Client: The target is transcription elongation factor GreAB from Ignavibacteriota, sequence: MTDKTIYITEEDRIKLKKLVTYSGGYRFFDKKTLGELKIEIERAKVIKNKESIDGIITMNSKVRLKDLDSGLEFTYTLVYPDKANISENRISILAPIGTAILGYKTGEIIEWIVPAGKRRLEVIEVMHPELSEQDNN

The starting minibinder is: QINPPDNPFFDLFFPPRRSGYDPFYYALGEDKVYSDDEIVEAFGKAARRQLKNVKDKKKVRRLVKKAKKQVRKLLKEYKKEEKQ

A model of the two together, with the target as the first chain:
Amino acid sequence: MTDKTIYITEEDRIKLKKLVTYSGGYRFFDKKTLGELKIEIERAKVIKNKESIDGIITMNSKVRLKDLDSGLEFTYTLVYPDKANISENRISILAPIGTAILGYKTGEIIEWIVPAGKRRLEVIEVMHPELSEQDNN
Amino acid sequence: QINPPDNPFFDLFFPPRRSGYDPFYYALGEDKVYSDDEIVEAFGKAARRQLKNVKDKKKVRRLVKKAKKQVRKLLKEYKKEEKQ
Repeated sequence: MTDKTIYITEEDRIKLKKLVTYSGGYRFFDKKTLGELKIEIERAKVIKNKESIDGIITMNSKVRLKDLDSGLEFTYTLVYPDKANISENRISILAPIGTAILGYKTGEIIEWIVPAGKRRLEVIEVMHPELSEQDNN
Repeated sequence: QINPPDNPFFDLFFPPRRSGYDPFYYALGEDKVYSDDEIVEAFGKAARRQLKNVKDKKKVRRLVKKAKKQVRKLLKEYKKEEKQ
């Protein structure tokens, strides 16, 4: 697997670490993949400002992807499992595609294996939400 | 015009299956029981939303219909396994 470095807030590092430990391998295809995600989280760089993550996929990012074979673009928001809702294109970090895209940045190409073969997805745009629009209480 | 693969959206939600994988757990909210029709409709809405900018409306309808049919088929297979 890749040695990519992911960038997350301190709050997300704590949440992701708990989530990976709590969820076990039952809900993943492969315990090796879950172990690799855990390692990535443990060595993640904690971000101090939004400019450090510009263009990098992290939690709550809205990501626009392009299928290089068809030219079709589609958009997902990477979320924690409790906020997943496929009808609104919010995908869980624990879903295979969610785990695969975490840490990629604008311009990079993600190779993704599906039943029909290999898909090549270019990261076109990464958008991070503003803090003032979050429902923090 | 854009001629996408038969079901590019659907492939991203259902990677090659291995034992213990529940595709619906990651696609819908936890701790809620969804009817088969609710699940199928949620994936249909997802597919329509992703294809909103595709000009070929006939292709959009075909892709959405195929996505919903595949979800319903998977639901039947999942329920058959639970009954055994």

Consultant: Every structure and binding effect here is a computational prediction, not an experimental measurement.

Client: Tell me whether the mutant with D11F, Y21M, A42H and R49Y gains or loses affinity.

Consultant: It loses predicted affinity, and the parent sequence stays. Binder Asp11 forms a salt bridge with target Arg119, Tyr21 rests against target Phe29 and Pro96, and Arg49 hydrogen-bonds to the backbone of target Ser87. Losing those partnerships could be costly, but the mutant has no reliable pose, and no single mutation can be blamed.

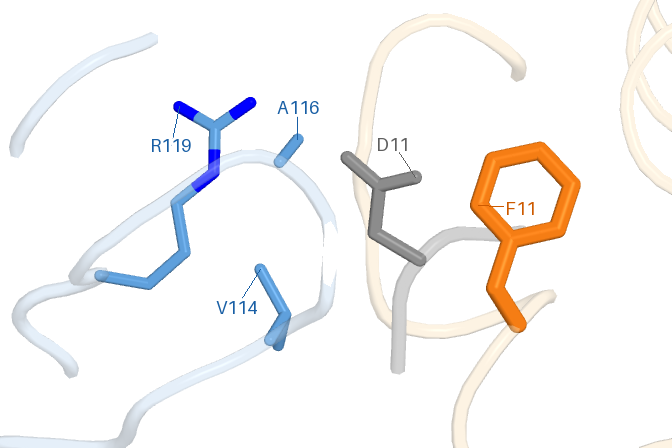
D11F near target Val114 and Arg119, with the old side chain gray, the new one orange and target residues blue. The close-ups each come from a single predicted structure, whose polar contacts are dashed; the discussion ignores those that don't recur across predictions.

Client: Would swapping the parent sequence for a mutant with D11Y, F13H, F43L and K45H improve our hit?

Consultant: No, a large predicted setback, with no dependable pose. The salt bridge to target Arg119 is sacrificed again. Binder Phe13 also normally nestles among target Tyr76, Ile86 and Ile91, a greasy patch that polar histidine may suit poorly, though the mutations' effects can't be separated.

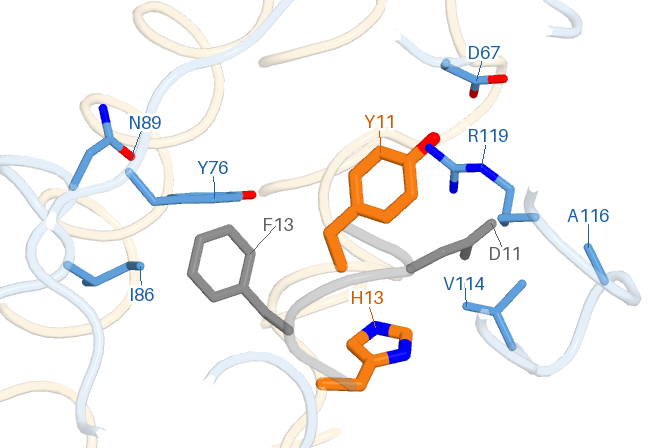
D11Y and F13H laid onto the earlier pose, near target Tyr76, Ile86, Val114 and Arg119.

Client: Is P15L harmful or helpful?

Consultant: Neither, by the prediction, so it isn't kept. In this binder loop, leucine touches target Pro96 just as proline does, apparently one nonpolar contact standing in for another.

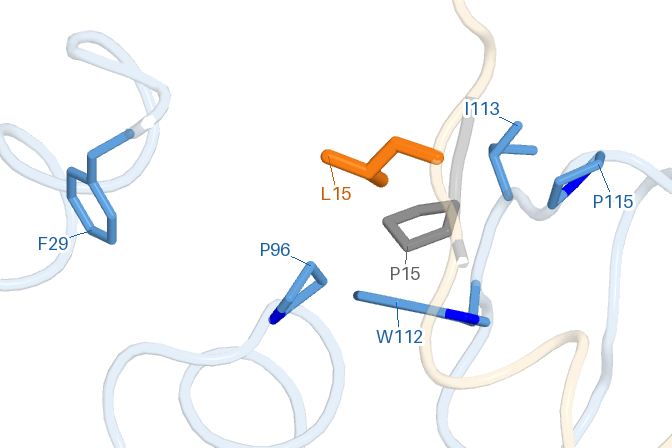
P15L near target Pro96 and Trp112.

Client: Does L12F hurt binding?

Consultant: No, predicted binding is essentially unchanged, and leucine stays. In the binder's first helix, Leu12 meets target Phe74, Tyr76, Trp112 and Leu121. Phenylalanine gives up Phe74 and Leu121 but reaches Ile97, while binder Phe9 picks up Phe74. It looks like an even hydrophobic trade.

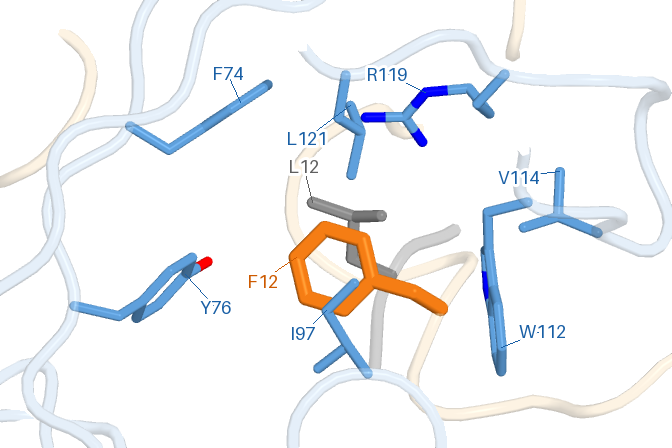
L12F among target Phe74, Tyr76, Ile97, Trp112 and Leu121.

Client: Does the R17E mutant gain or lose affinity?

Consultant: Neither; computed affinity holds, and the parent sequence stays. This binder loop position makes no lasting target contact with either residue, which may be why reversing its charge matters little.

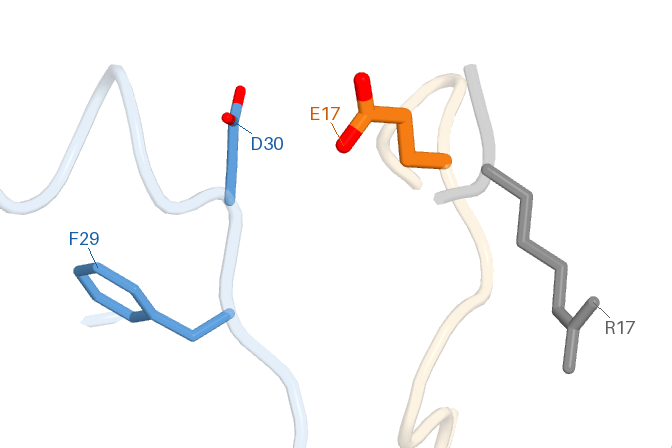
R17E with target Phe29 and Asp30.

Client: Would switching to A46G improve our hit?

Consultant: Yes, a predicted improvement, and it becomes the parent sequence. Ala46, in the binder's second helix, leans on target Ile86. Glycine loses that contact, but its backbone hydrogen-bonds to target Asn89, and binder Leu12 reaches target Ile97. Glycine usually destabilizes helices, yet removing the methyl group may allow a closer approach here.

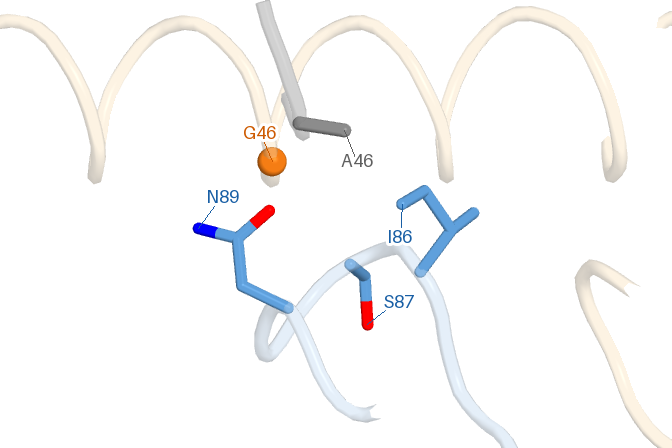
A46G beside target Ile86, Ser87 and Asn89.

Client: Is P23E harmful or helpful?

Consultant: Harmful in the model, so proline stays. Neither residue steadily touches the target, but nearby binder Tyr25 loses its contact with target Arg27, and Tyr26 its hydrogen bond to that residue's backbone. The rigid proline may hold this loop in shape.

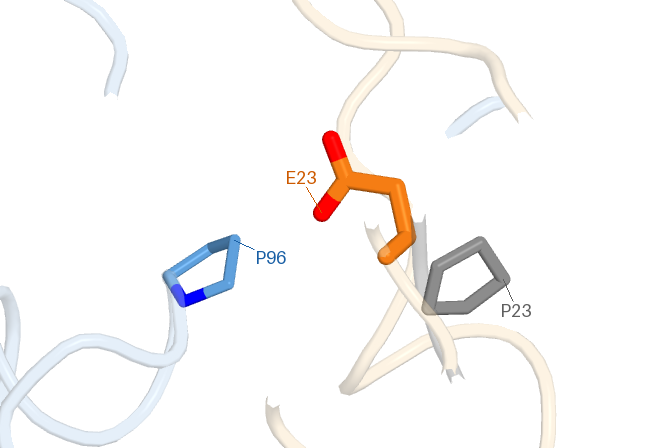
P23E with target Pro96.

Client: Does Q50N hurt binding?

Consultant: No, predicted binding is about the same, and glutamine stays. From the binder's second helix, the shorter amide still touches target Phe74 and hydrogen-bonds to Asn89 and the Thr75 backbone. It loses only its snug fit against Asn89 locally, and the preserved bonds may explain the tolerance.

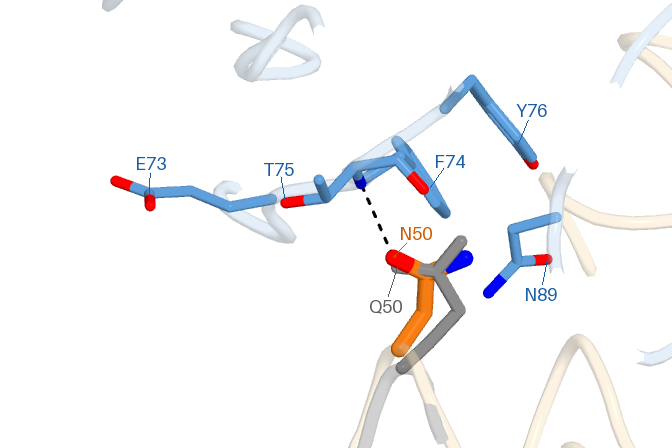
Q50N near target Phe74, Thr75 and Asn89.

Client: Tell me whether A27N gains or loses affinity.

Consultant: It loses modelled affinity and is dropped. Both residues at this binder loop position touch target Ile86 and form a backbone-to-backbone hydrogen bond with it. Binder Tyr25 loses its contact with target Arg27, and Tyr26 moves its hydrogen bond to target Phe28. Other contacts appear too, so the cause is unclear.

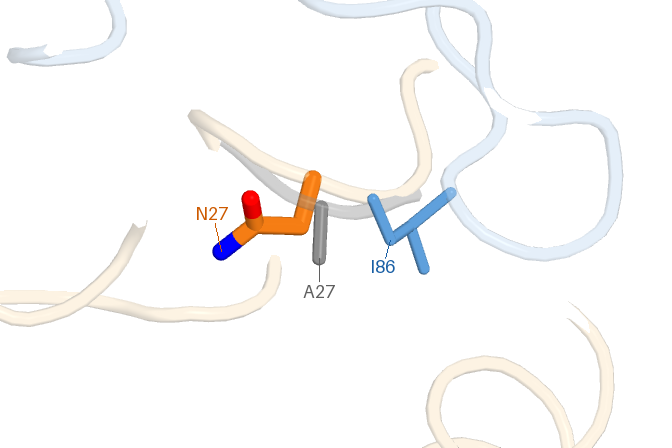
A27N beside target Ile86.

Client: Would a mutant with L12I, F13M, A27S and L28F improve on the parent sequence?

Consultant: Yes, a predicted improvement, and all four are carried forward. Binder Ile12 adds target Tyr76 to its contacts with Phe74, Ile97 and Leu121. Met13 keeps target Tyr76, Ile86 and Ile91 and adds Ile97. Binder Ser27 and Phe28 preserve the hold on target Ile86. The hydrophobic patch may be better filled, but credit belongs to the set.

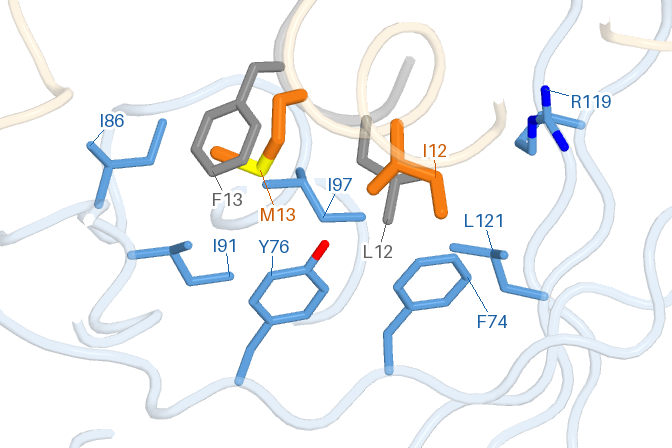
L12I and F13M among target Phe74, Tyr76, Ile86, Ile91, Ile97 and Leu121.

Client: Is P5E harmful or helpful?

Consultant: Helpful, the prediction suggests, and it joins the parent sequence. Pro5, in the binder's opening loop, touches target Asp69, whereas glutamate has no steady partner. The contacts don't explain the gain.

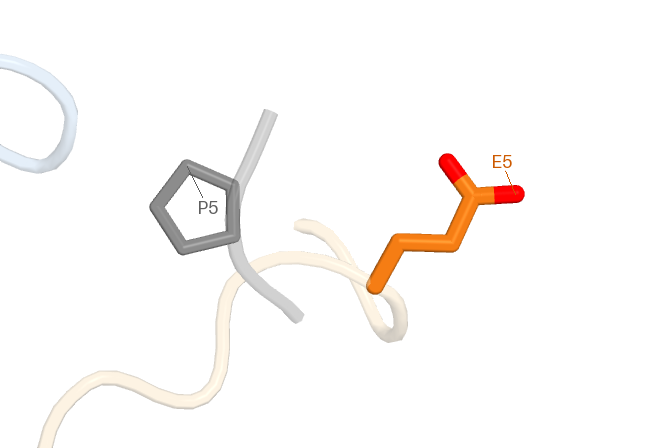
P5E with the old binder laid onto the new pose, and no target residue close enough to draw.

Client: Does Q50N hurt binding in this parent sequence?

Consultant: Yes, it is predicted to hurt, so glutamine stays. Asparagine again keeps the hydrogen bonds, but binder Gln50 now fits closely against target Thr75 as well as Asn89, and the shorter chain loses both contacts. Having more to lose may explain why a previously neutral mutation now costs something.

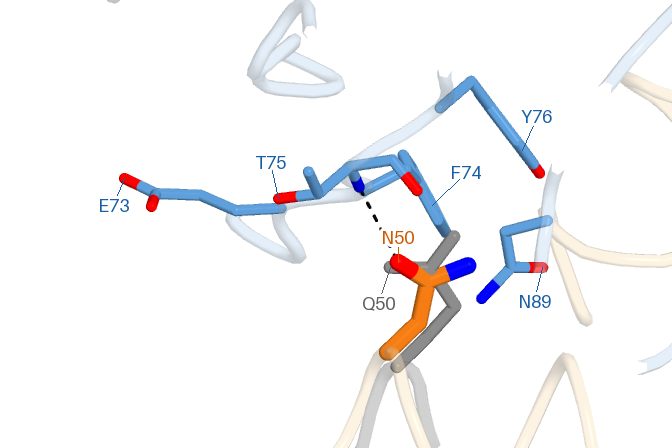
Q50N beside target Phe74, Thr75 and Asn89.

Client: Does the G46N mutant gain or lose affinity?

Consultant: It loses predicted affinity, and glycine remains. Asparagine touches target Ile86 and hydrogen-bonds to Asn89, but binder Gln50 loses both its bond and its close contact with Asn89. Since alanine also fares worse than glycine, a side chain here probably gets in the way.

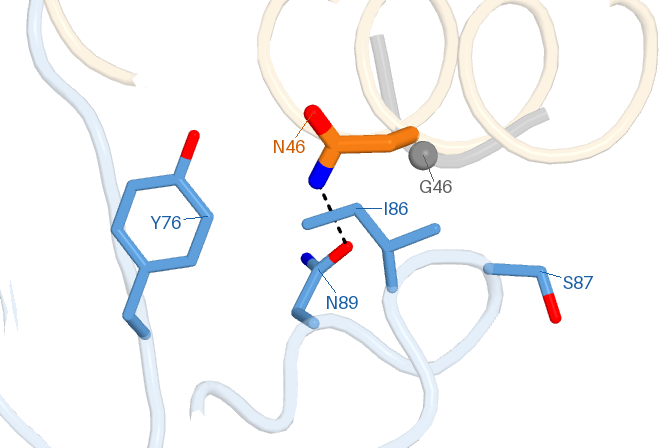
G46N near target Ile86 and Asn89.

Client: Would swapping to a mutant with D6E, Y25R, F28Y and Q50E improve our hit?

Consultant: No, a large computed setback, and it is discarded. In the parent sequence, binder Asp6 pairs with target Arg119, Tyr25 grazes target Arg27, and Phe28 lies against target Ile86. Glutamate at 50 lacks the amide donor that probably bonds to the target's Thr75 backbone. That is a plausible liability, but there is no trustworthy pose and nothing isolates it.

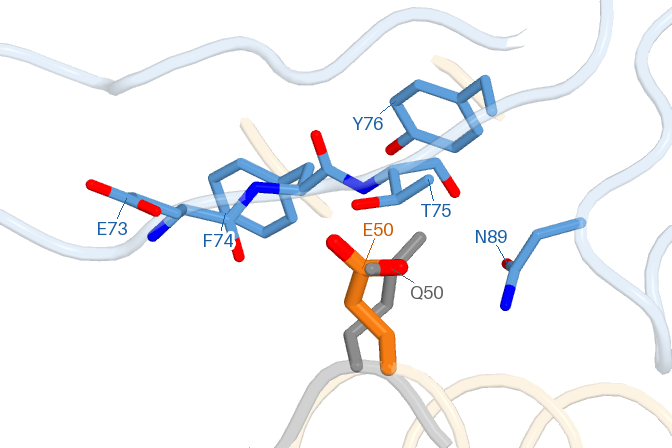
Q50E laid onto the earlier pose, near target Phe74, Thr75 and Asn89.

Client: Is the combination of F9D, Y26L, S27V and F43Y harmful or helpful?

Consultant: Very harmful, by the prediction, so the parent sequence stands. Binder position 9 trades a nonpolar contact with target Phe74 for a hydrogen bond to Tyr76. Leu26 keeps target Leu94 but loses Phe28 and Ala95, while Val27 and Tyr43 still touch target Ile86. The pose shifts, and binder Ile12 and Pro15 lose target Trp112. Reduced aromatic coverage may contribute, though the blame can't be divided.

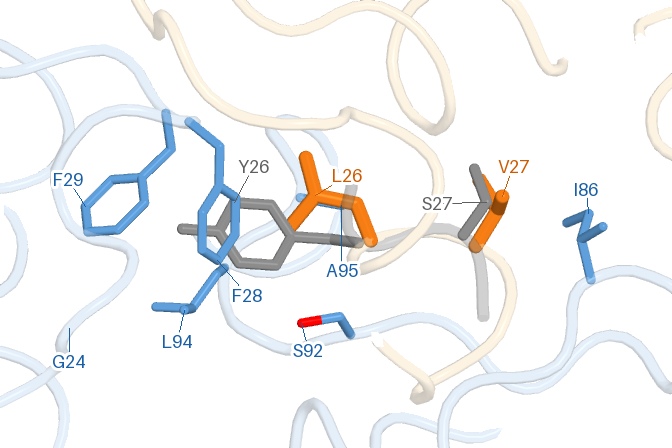
Y26L and S27V near target Phe28, Ile86, Leu94 and Ala95.

Client: Does P15M hurt binding?

Consultant: Yes, it hurts predicted binding, and proline stays. Binder Pro15 now sits against target Pro96 and Trp112. Methionine only brushes them, and neighboring Pro16 loses target Pro115. Leucine was tolerated in an earlier parent sequence, so proline may not be essential, but a flexible chain seems to settle poorly here.

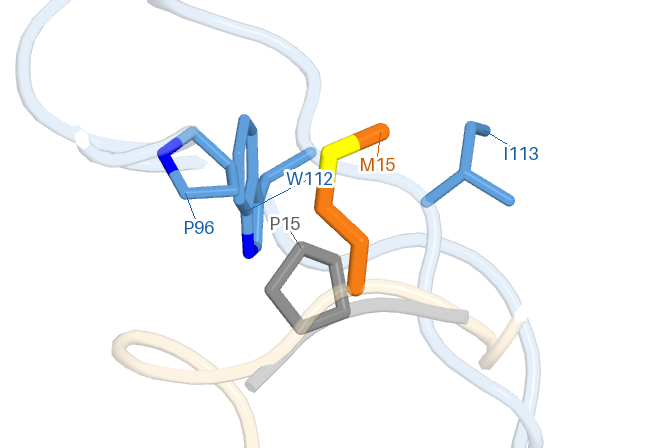
P15M near target Pro96, Trp112 and Ile113.

Client: Which design comes out best?

Consultant: The one carrying P5E, L12I, F13M, A27S, L28F and A46G. It is predicted to bind far better than the start, with a confidently modelled interface: QINPEDNPFFDIMFPPRRSGYDPFYYSFGEDKVYSDDEIVEAFGKGARRQLKNVKDKKKVRRLVKKAKKQVRKLLKEYKKEEKQ

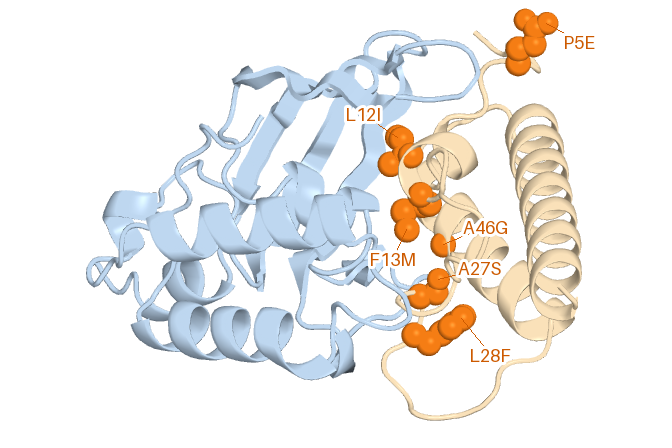
The final complex, target pale blue and binder pale orange, with side chains that differ from the start as orange spheres.

Client: What does this target want from a binder?

Consultant: The predictions favor nonpolar side chains at binder positions 9, 12 and 13, covering target Phe74, Tyr76, Ile91, Ile97 and Leu121. Target Ile86 is surrounded by binder Met13, Phe28 and Phe43, with a backbone hydrogen bond from Ser27. Binder Tyr26 covers target Phe28, Leu94 and Ala95, while Asp6 and Asp11 pair with target Arg119, although none of these three is tested alone. Near target Thr75 and Asn89, the preference is for glycine at binder position 46 and glutamine's long amide at 50.

The predictions discourage a side chain at 46, a shorter amide at 50, asparagine at 27, and replacing Pro15 with methionine or Pro23 with glutamate. More tentatively, since the evidence comes from combined mutations, they argue against polar residues at 9 or 13 and against giving up the acid at 11.